Fitting a nanobody to the toxin Doc

How does a binder hold on to a surface where opposite charges sit side by side? On the toxin Doc from Streptomyces, the site in question is a helical patch of aspartates, arginines and a few leucines, bordered by loops rich in small, polar residues. A charge that suits one neighbour may repel the next, and any polar group that is buried needs a partner to replace the water it loses.

The target sequence is: MDLHIDIRWLLDRQEELLGKDLGVRDYSGLVAAVARHRVNTPQLDMGTPDAYWRAAALLEQLVLLRPLPARNAYFAYGVAVAYIRASGEEIDDSFELWRDLITDIRALRLTVYDIADRMRSWSSNG

The starting binder, a nanobody (VHH), is: QLQLVESGGGLVQPGGSLRLSCEASGFTFSLNSMYWYRQAPGKQRELVAFIYRSGLPYYADSVKGRFTISRDNAKNTVYLQMNSLRPEDTAIYYCAKDAYVGGRYEKYWGKGTPVTVSS

Here is the predicted structure of the unmutated complex.
């Protein structure tokens, strides 16, 4: 499934998750997240980016660039979950799993491919 | 043809150790994260551990400190060293990878290797 979203989609998620009163501190972080998630990154044997890879790109950029004045981790988590579900895929939204993943992202331990692999590991769907 | 072949399972007493191996073929092993899952009778499969293509490991809370995952890219093999085994570790252990099939990624499973921990 190849869903591409835009900044309006992100702003709609911000309003849903955080309400209308929280503005955007830095729009360039939203631009970066949109741009990253749309990229096809062909590598031999790695395949086409899927919903989990694209959600990983959104999550990574929003976590690291912090486009909002506050609650960027919560926003990034909500965006990633919403993106995966809008793409027609399942995802475990347990807070502990996402908190641990975001901690590792902030520590700069994971590539976007690693983040996607972590998300896919939460499901045993074969 | 993609293949994952597990070995090393068996019967062991509580507190004992086993080392599982999974030999892989039919894909570029070094570019793939590799997974160990397990399934006890009547339960859903659950993640035990996985190892990123970089060699960085990740463990489920239930096995941290007791199990060690590793990979040998030259042998296309992923290992699971299981120490301090408990009866609740009894399960069929499956090696897995993500495979792109029909426009989406799904887990490709090995046949499994049974592990029984009992007195």
């Amino acid at each position: 499934m190849d869903l591409h979203i835009d900044i309006r989609w992100l702003l709609d998620r911000q309003e849903e998750l955080l309400g209308k009163d929280l503005g955007v501190r830095d729009y360039s972080g939203l631009v970066a997240a949109v741009a990253r998630h749309r990229v096809n990154t062909p590598q031999l044997d790695m395949g086409t980016p899927d919903a989990y890879w694209r959600a990983a790109a959104l999550l990574e950029q929003l976590v690291l660039l912090r486009p909002l004045p506050a609650r960027n981790a919560y926003f990034a988590y909500g965006v990633a979950v919403a993106y995966i579900r809008a793409s027609g895929e399942e995802i475990d939204d347990s807070f502990e799993l996402w908190r641990d993943l975001i901690t590792d992202i902030r520590a700069l331990r994971l590539t976007v491919y690693d983040i996607a692999d972590r998300m896919r590991s939460w499901s045993s769907n074969g | 043809q993609l293949q994952l072949v597990e070995s090393g399972g068996g019967l062991v007493q509580p507190g004992g150790s086993l080392r599982l191996s999974c030999e892989a073929s039919g894909f570029t092993f070094s570019l793939n994260s590799m997974y160990w899952y397990r399934q006890a009778p009547g339960k859903q499969r659950e993640l035990v551990a996985f190892i990123y293509r970089s060699g960085l490991p990740y463990y489920a809370d239930s096995v941290k400190g007791r199990f060690t995952i590793s990979r040998d890219n030259a042998k296309n093999t992923v290992y699971l060293q299981m120490n301090s085994l408990r009866p609740e570790d009894t399960a069929i252990y499956y090696c897995a990878k993500d495979a792109y099939v029909g426009g989406r990624y799904e887990k490709y499973w090995g046949k499994g290797t049974p592990v029984t921990v009992s007195s």

All structures and binding effects here are estimated by computer, not measured. Each candidate is made from the best design so far, called the reference, and compared with it. Residues are numbered sequentially along each chain, not by an antibody scheme.

In the binder's CDR3 loop, D98 lies close to another negative charge, target D117. What does reversing the charge with D98K do? It is expected to hurt binding badly, and the starting design remains the reference. No reliable pose emerges, so there are no new contacts to explain why. An apparent repulsion, it seems, does not guarantee that the opposite charge will fit.

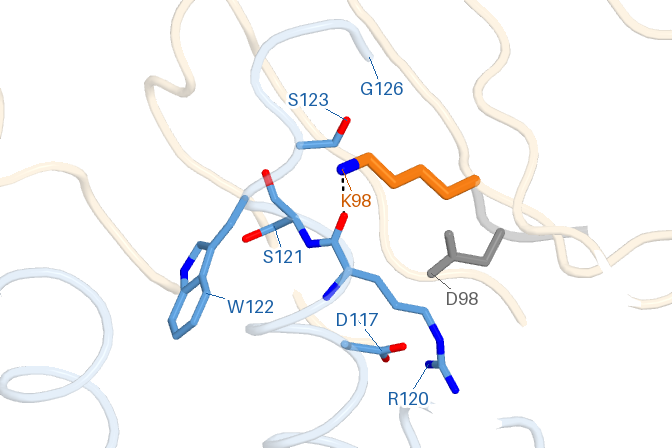
D98K near target D117, R120 and S121, with the old side chain gray, the new one orange and target residues blue. The close-ups each come from a single predicted structure, whose polar contacts are dashed; the description keeps to bonds found in a majority of the models.

In CDR2, binder Y52 rests against target L110 and D114 and hydrogen bonds to R118. How does Y52G, which removes the side chain, fare? The predicted harm is large, and the binder cannot be placed with confidence. Glycine probably gives up both the ring's packing surface and its polar tip, and it may loosen the loop as well.

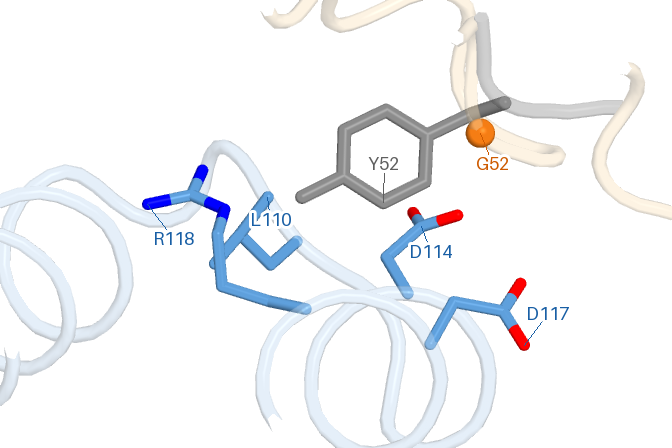
Y52G beside target L110, D114 and R118.

What if binder D98, next to target D117, becomes neutral through D98Q? This mutation is expected to hurt, though less than lysine. Q98 lies against target R120, while binder Y35 and K107 gain hydrogen bonds to the target backbone at D117 and S123, respectively. These gains do not explain the setback. Perhaps the aspartate's charge suits the nearby target R120 more than it troubles D117.

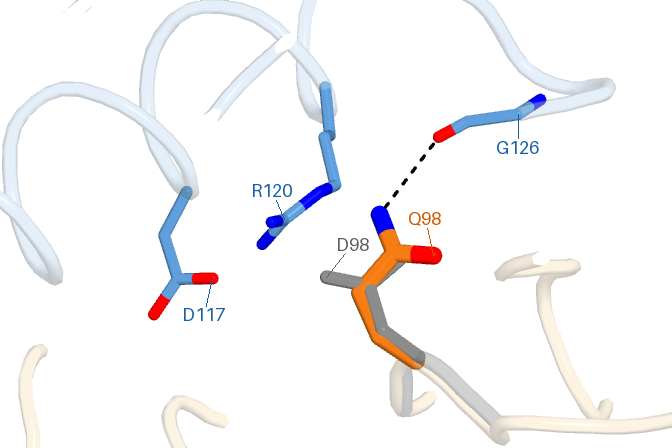
D98Q with target D117, R120 and G126.

The next candidate pairs D98Y, again beside target D117, with K107R, at a CDR3 lysine that hydrogen bonds to the backbone of target R120. What comes of two larger side chains? Together they are expected to hurt severely, and no dependable pose is found. Crowding is plausible, but the effect cannot be assigned to either mutation.

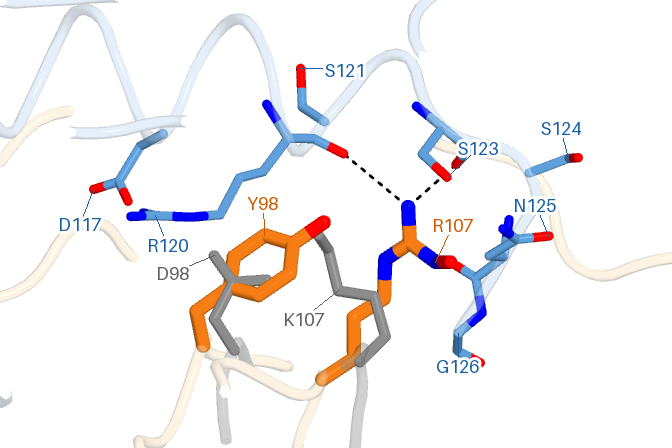
D98Y and K107R among target D117, R120, S123 and S124.

And if D98Y is instead combined with Y58D, which replaces a CDR2 tyrosine lying against target R118? Predicted binding again suffers greatly. Y98 touches target R120 and bonds to its backbone, but D58 finds no stable partner and the binder shifts. Framework Y37 loses its hydrogen bonds to the target backbone at S121 and S123, so a local gain may be costing contacts elsewhere.

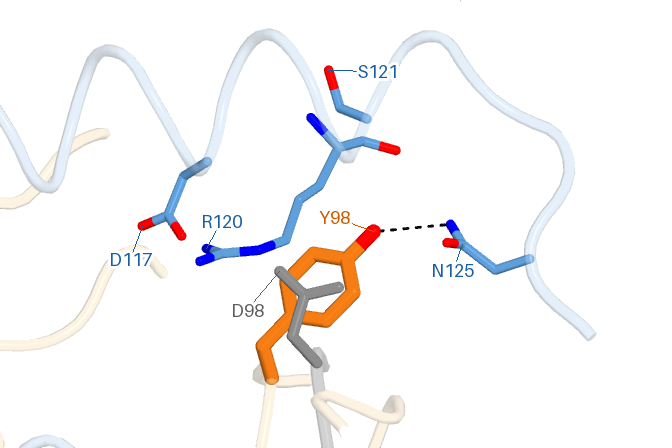
D98Y alongside target D117, R120 and S121.

Binder Y58 meets target R118, and binder K107 meets the backbone of target R120. How does the site respond to acids at both positions, Y58D and K107E? The pair is expected to hurt a great deal, leaving the pose uncertain. Neither mutation is tested alone, but glutamate cannot donate a hydrogen bond to a backbone carbonyl as lysine can, even if that carbonyl belongs to an arginine.

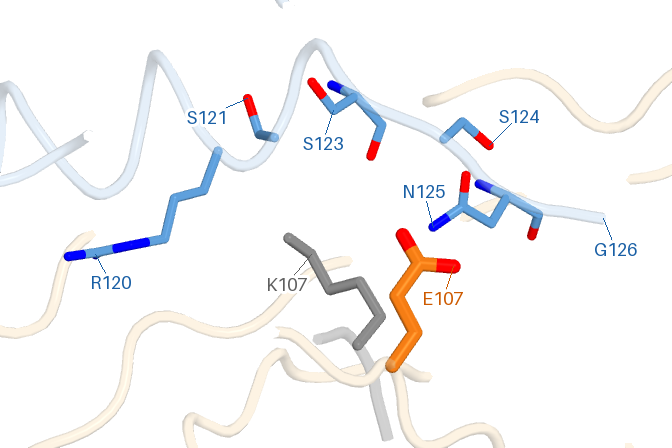
K107E near target R120, S123 and G126.

In CDR1, binder Y35 leans on target S121. What follows when Y35T trades the ring for a short polar side chain? The mutation is expected to help, and this candidate becomes the reference. T35 only grazes S121, but binder F50 now reaches target D117, binder Y52 hydrogen bonds to target D104, and binder L56 meets target L108. Binder D98 also leaves its close approach to D117. Two links are lost: binder R104's salt bridge to target E89 and binder Y105's bond to the backbone of target T48. Less bulk at position 35 probably lets CDR2 settle more closely on the helices.

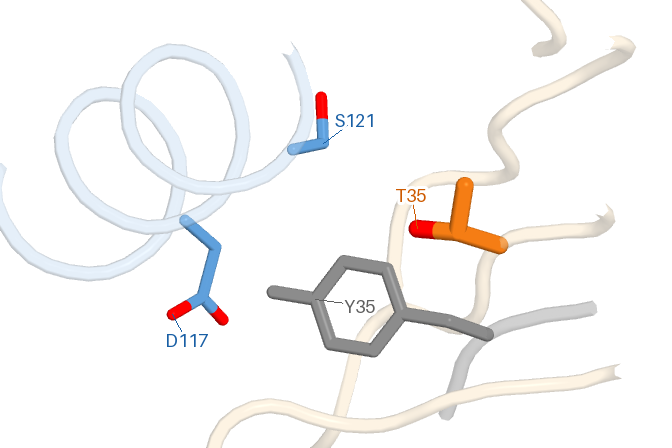
Y35T facing target D117 and S121.

From this new reference, T35Y restores the ring where threonine brushes target S121, and Y105R replaces a CDR3 tyrosine resting on target D50 and R120. Where does that leave the design? It is predicted to bind far less well, with no trustworthy pose. Undoing the previous gain may contribute, but the starting design does adopt a pose with Y35, which casts suspicion on the arginine.

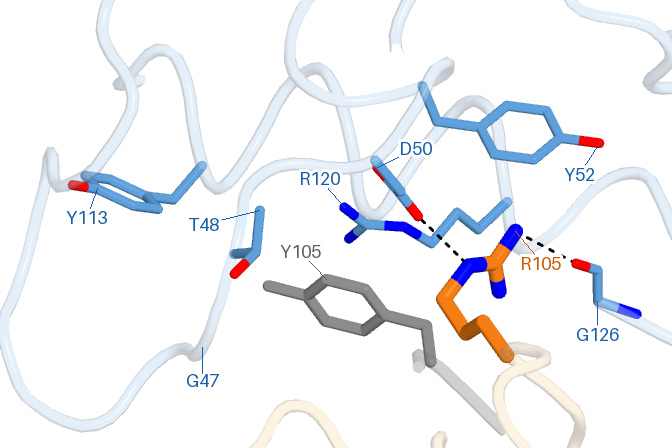
Y105R with target T48, D50 and R120.

Binder Y52 now hydrogen bonds to target D104 and R118 while covering L110 and D114. What happens with Y52Q, which is polar but has no ring? It is expected to hurt sharply, and the binder's placement becomes unclear. A flexible amide can make hydrogen bonds, but presumably cannot supply tyrosine's reach and flat surface.

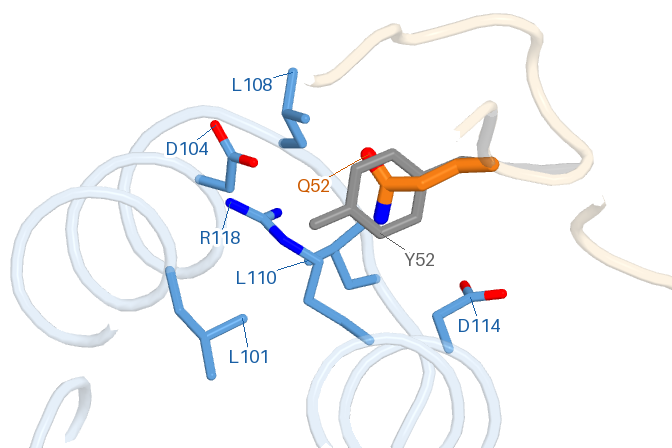
Y52Q overlaid on the reference pose, with target D104, L110, D114 and R118.

How about a shorter amide in that same spot, Y52N, together with E106Y at a CDR3 position that has no lasting hold on the target? A large loss of binding is expected. The binder shifts, N52 keeps only the contact with target D114, and Y106 just skims target G126. Binder L47 and L56 come away from target S121 and L108. The missing ring at position 52 is the likelier cause, though the two mutations are not separated.

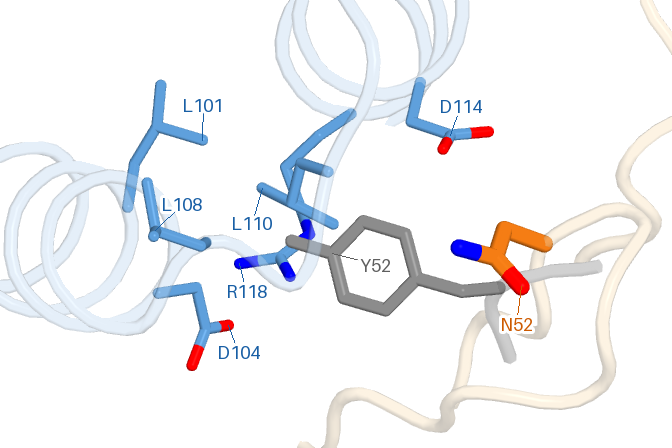
Y52N amid target D104, L108, L110, D114 and R118.

Binder F50, in CDR2, spans target D117, R118 and S121, while binder Y105 covers target D50 and R120. What do F50L and Y105D do together? They are expected to hurt heavily. In an altered pose, L50 touches only R118, and D105 sits against the target's own Y52, near the like charge of target E89. The binder's Y52 also loses its bond to target D104. Reduced packing and charge repulsion could both play a part.

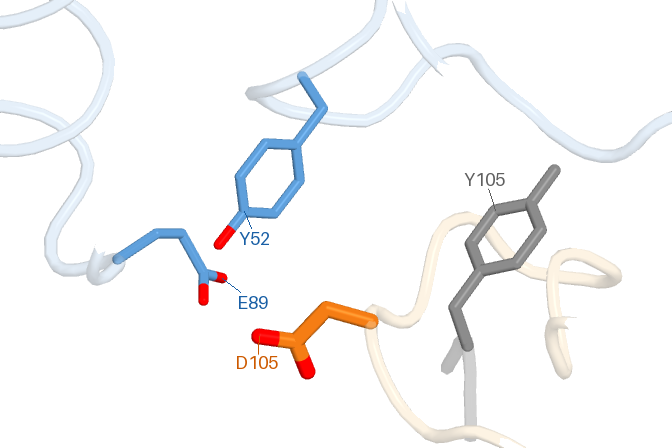
Y105D near target Y52 and E89, with the reference binder laid onto the candidate's pose.

Y52F keeps the binder ring that lies on target L110 and D114, and removes the hydroxyl from a residue bonded to target D104 and R118. How much difference does one oxygen make? It makes a large one: the mutation is expected to hurt badly, and no convincing pose remains. The ring alone appears insufficient, which suggests that the hydroxyl's hydrogen bonds help locate the binder.

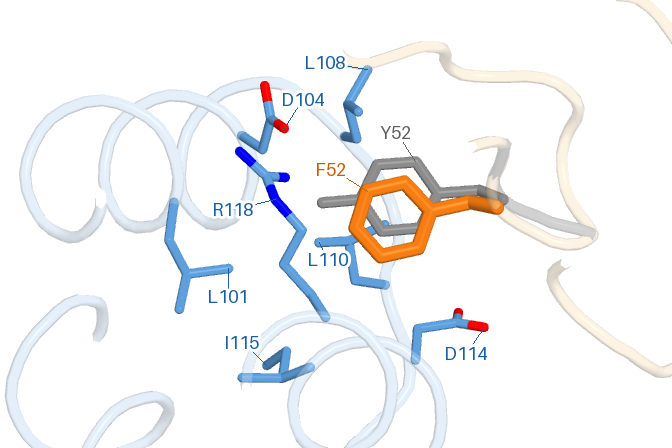
Y52F placed on the reference pose, beside target D104, L110, D114 and R118.

Binder S33, in CDR1, hydrogen bonds to target D117. What results from enlarging it with S33H while Y52N replaces the tyrosine bridging target D104 and R118? Predicted binding falls steeply, and the complex has no well-defined arrangement. Since every other change at position 52 also does poorly, this says little about histidine at position 33.

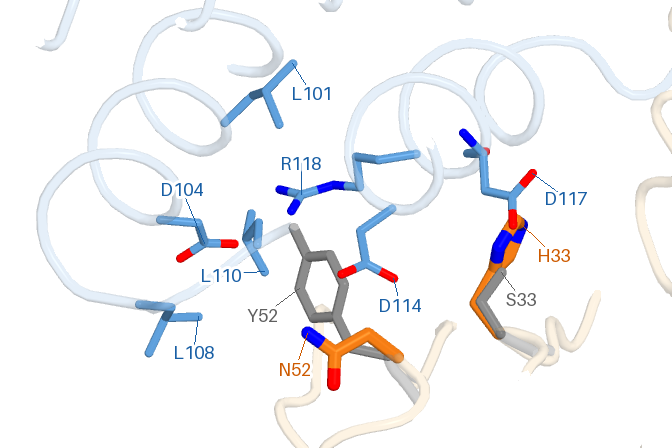
S33H and Y52N superimposed on the reference pose, with target D104, D114, D117 and R118.

What does Y105D do alone, with binder F50 intact and only the ring against target D50 and R120 exchanged? It is still expected to hurt greatly, and the binder finds no secure position. This mutation is therefore damaging without F50L, whose own effect stays unknown. With both arginine and aspartate appearing in poor candidates, position 105 probably needs tyrosine's broad surface more than a charge.

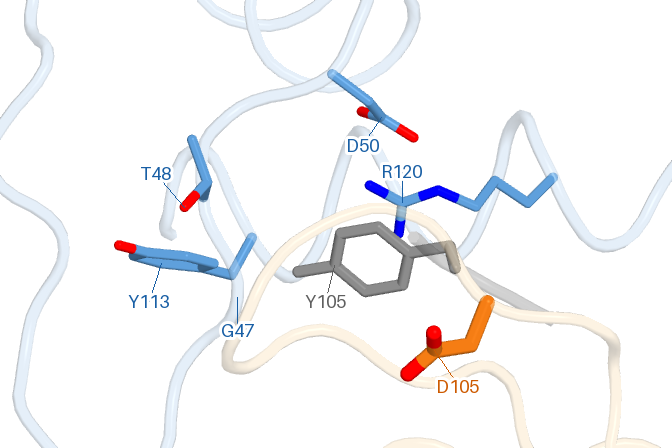
Y105D set onto the reference pose, near target D50, Y113 and R120.

Binder T35 makes only glancing contact with target S121. Does T35N change the picture? It is expected neither to help nor to hurt appreciably, so the reference keeps threonine. Asparagine touches S121 just as lightly, and binder Y52 adds packing against target R118. The position seems to accept either small polar residue, consistent with reduced bulk being what matters.

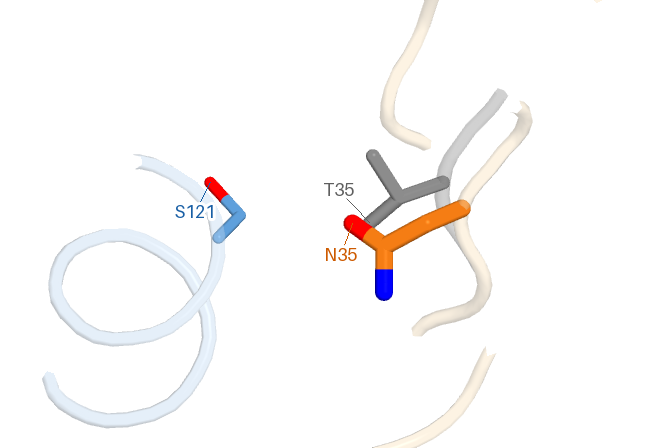
T35N next to target S121.

Binder Y58 lies against target D100 and R118. In CDR3, binder Y100 contacts target G47 and T48 and hydrogen bonds to the latter. What is the effect of Y58H with Y100D? The pair is expected to help, and both mutations join Y35T in the reference. H58 stays against R118 and adds a hydrogen bond to target D104. The binder's new D100 still touches G47 and bonds to both the side chain and backbone of T48. Binder K107 gains a backbone hydrogen bond with target G126, although binder L47 leaves target S121 and binder Y52 trades its bond to R118 for packing. Shorter side chains may match these polar partners better, but neither mutation can be credited alone.

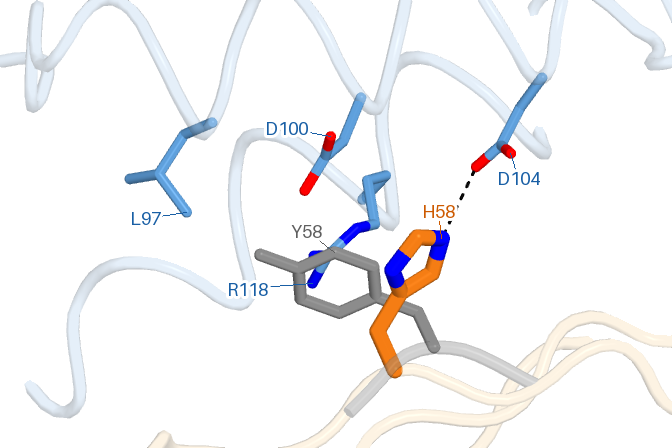
Y58H with target D100, D104 and R118.

In CDR2, binder S54 has no consistent target contact, and binder L56 rests on target L108. How does enlarging one and shortening the other, with S54Y and L56V, turn out? The combination is expected to hurt severely and is not kept. Without a reliable pose, contacts offer no explanation. Valine may fall short of L108, or tyrosine may crowd the loop.

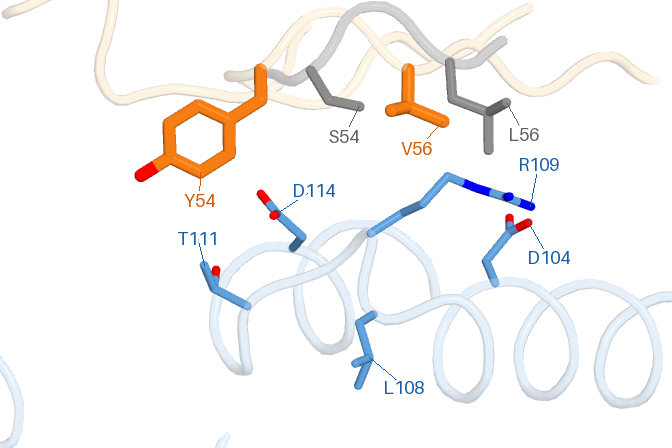
S54Y and L56V near target D104, L108 and T111.

Binder Y52 and H58 now both hydrogen bond to target D104 and touch R118, with Y52 also covering target L108, L110 and D114. What if Y52N and H58Y move the tyrosine from one position to the other? The expected damage to binding is large, and no clear pose survives. A ring at position 58 apparently cannot stand in for the one at 52, and the pair changes both of these partners of D104 at once.

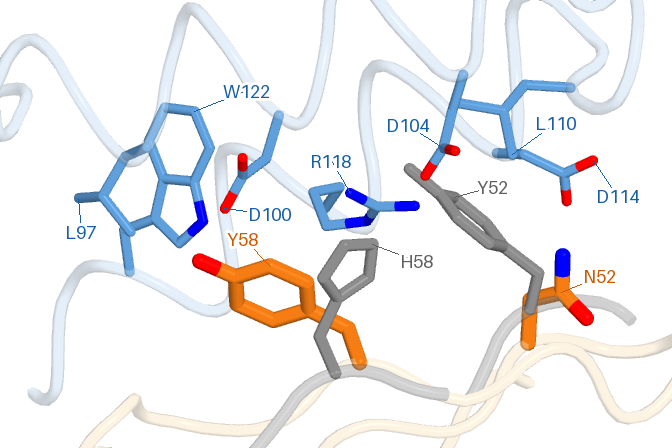
Y52N and H58Y among target D100, D104, L110, D114 and R118.

The best design overall carries Y35T, Y58H and Y100D. It is predicted to bind far better than the start, and its interface is modelled with confidence.

Its sequence is: QLQLVESGGGLVQPGGSLRLSCEASGFTFSLNSMTWYRQAPGKQRELVAFIYRSGLPHYADSVKGRFTISRDNAKNTVYLQMNSLRPEDTAIYYCAKDADVGGRYEKYWGKGTPVTVSS

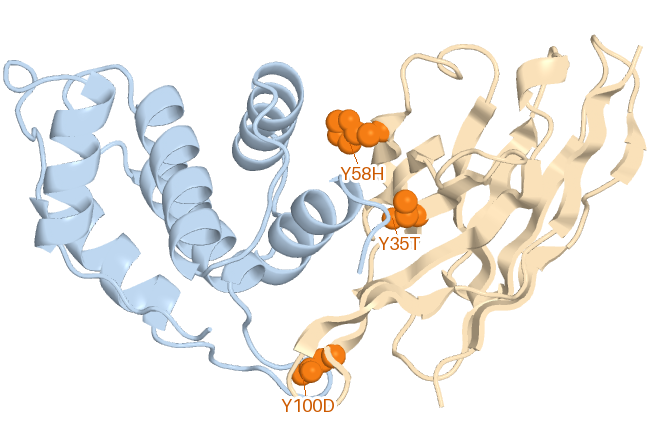
The whole final complex, with the target pale blue, the binder pale orange and the side chains that differ from the start as orange spheres.

What, then, does Doc want from a binder? On the helical patch, the predictions most clearly favor tyrosine at binder position 52, with its ring against target L108, L110, D114 and R118 and its hydroxyl bonded to D104. They also favor tyrosine at position 105, lying across target G47, D50 and R120, and a small polar residue such as threonine or asparagine at position 35. Histidine at 58 and aspartate at 100 are favored as a pair, offering hydrogen bonds to target D104 and T48.

Around these, the best design keeps hydrophobic packing from binder F50 and L56, and meets target D114 and D117 with binder R53, S33 and K97. Binder Y37 and K107 hydrogen bond to the backbone near the target's C terminus, while framework R45 and W109 lie against target S124. None of these supporting positions is tested alone, so their requirements are less certain.

The predictions argue against replacing binder Y52, even with phenylalanine, against putting a charge at 105, and against restoring bulk at 35. They also favor leaving aspartate at binder position 98, where it ends up against target R120. On a surface with such mixed charges, one neighbouring residue is a poor guide to which side chain will fit.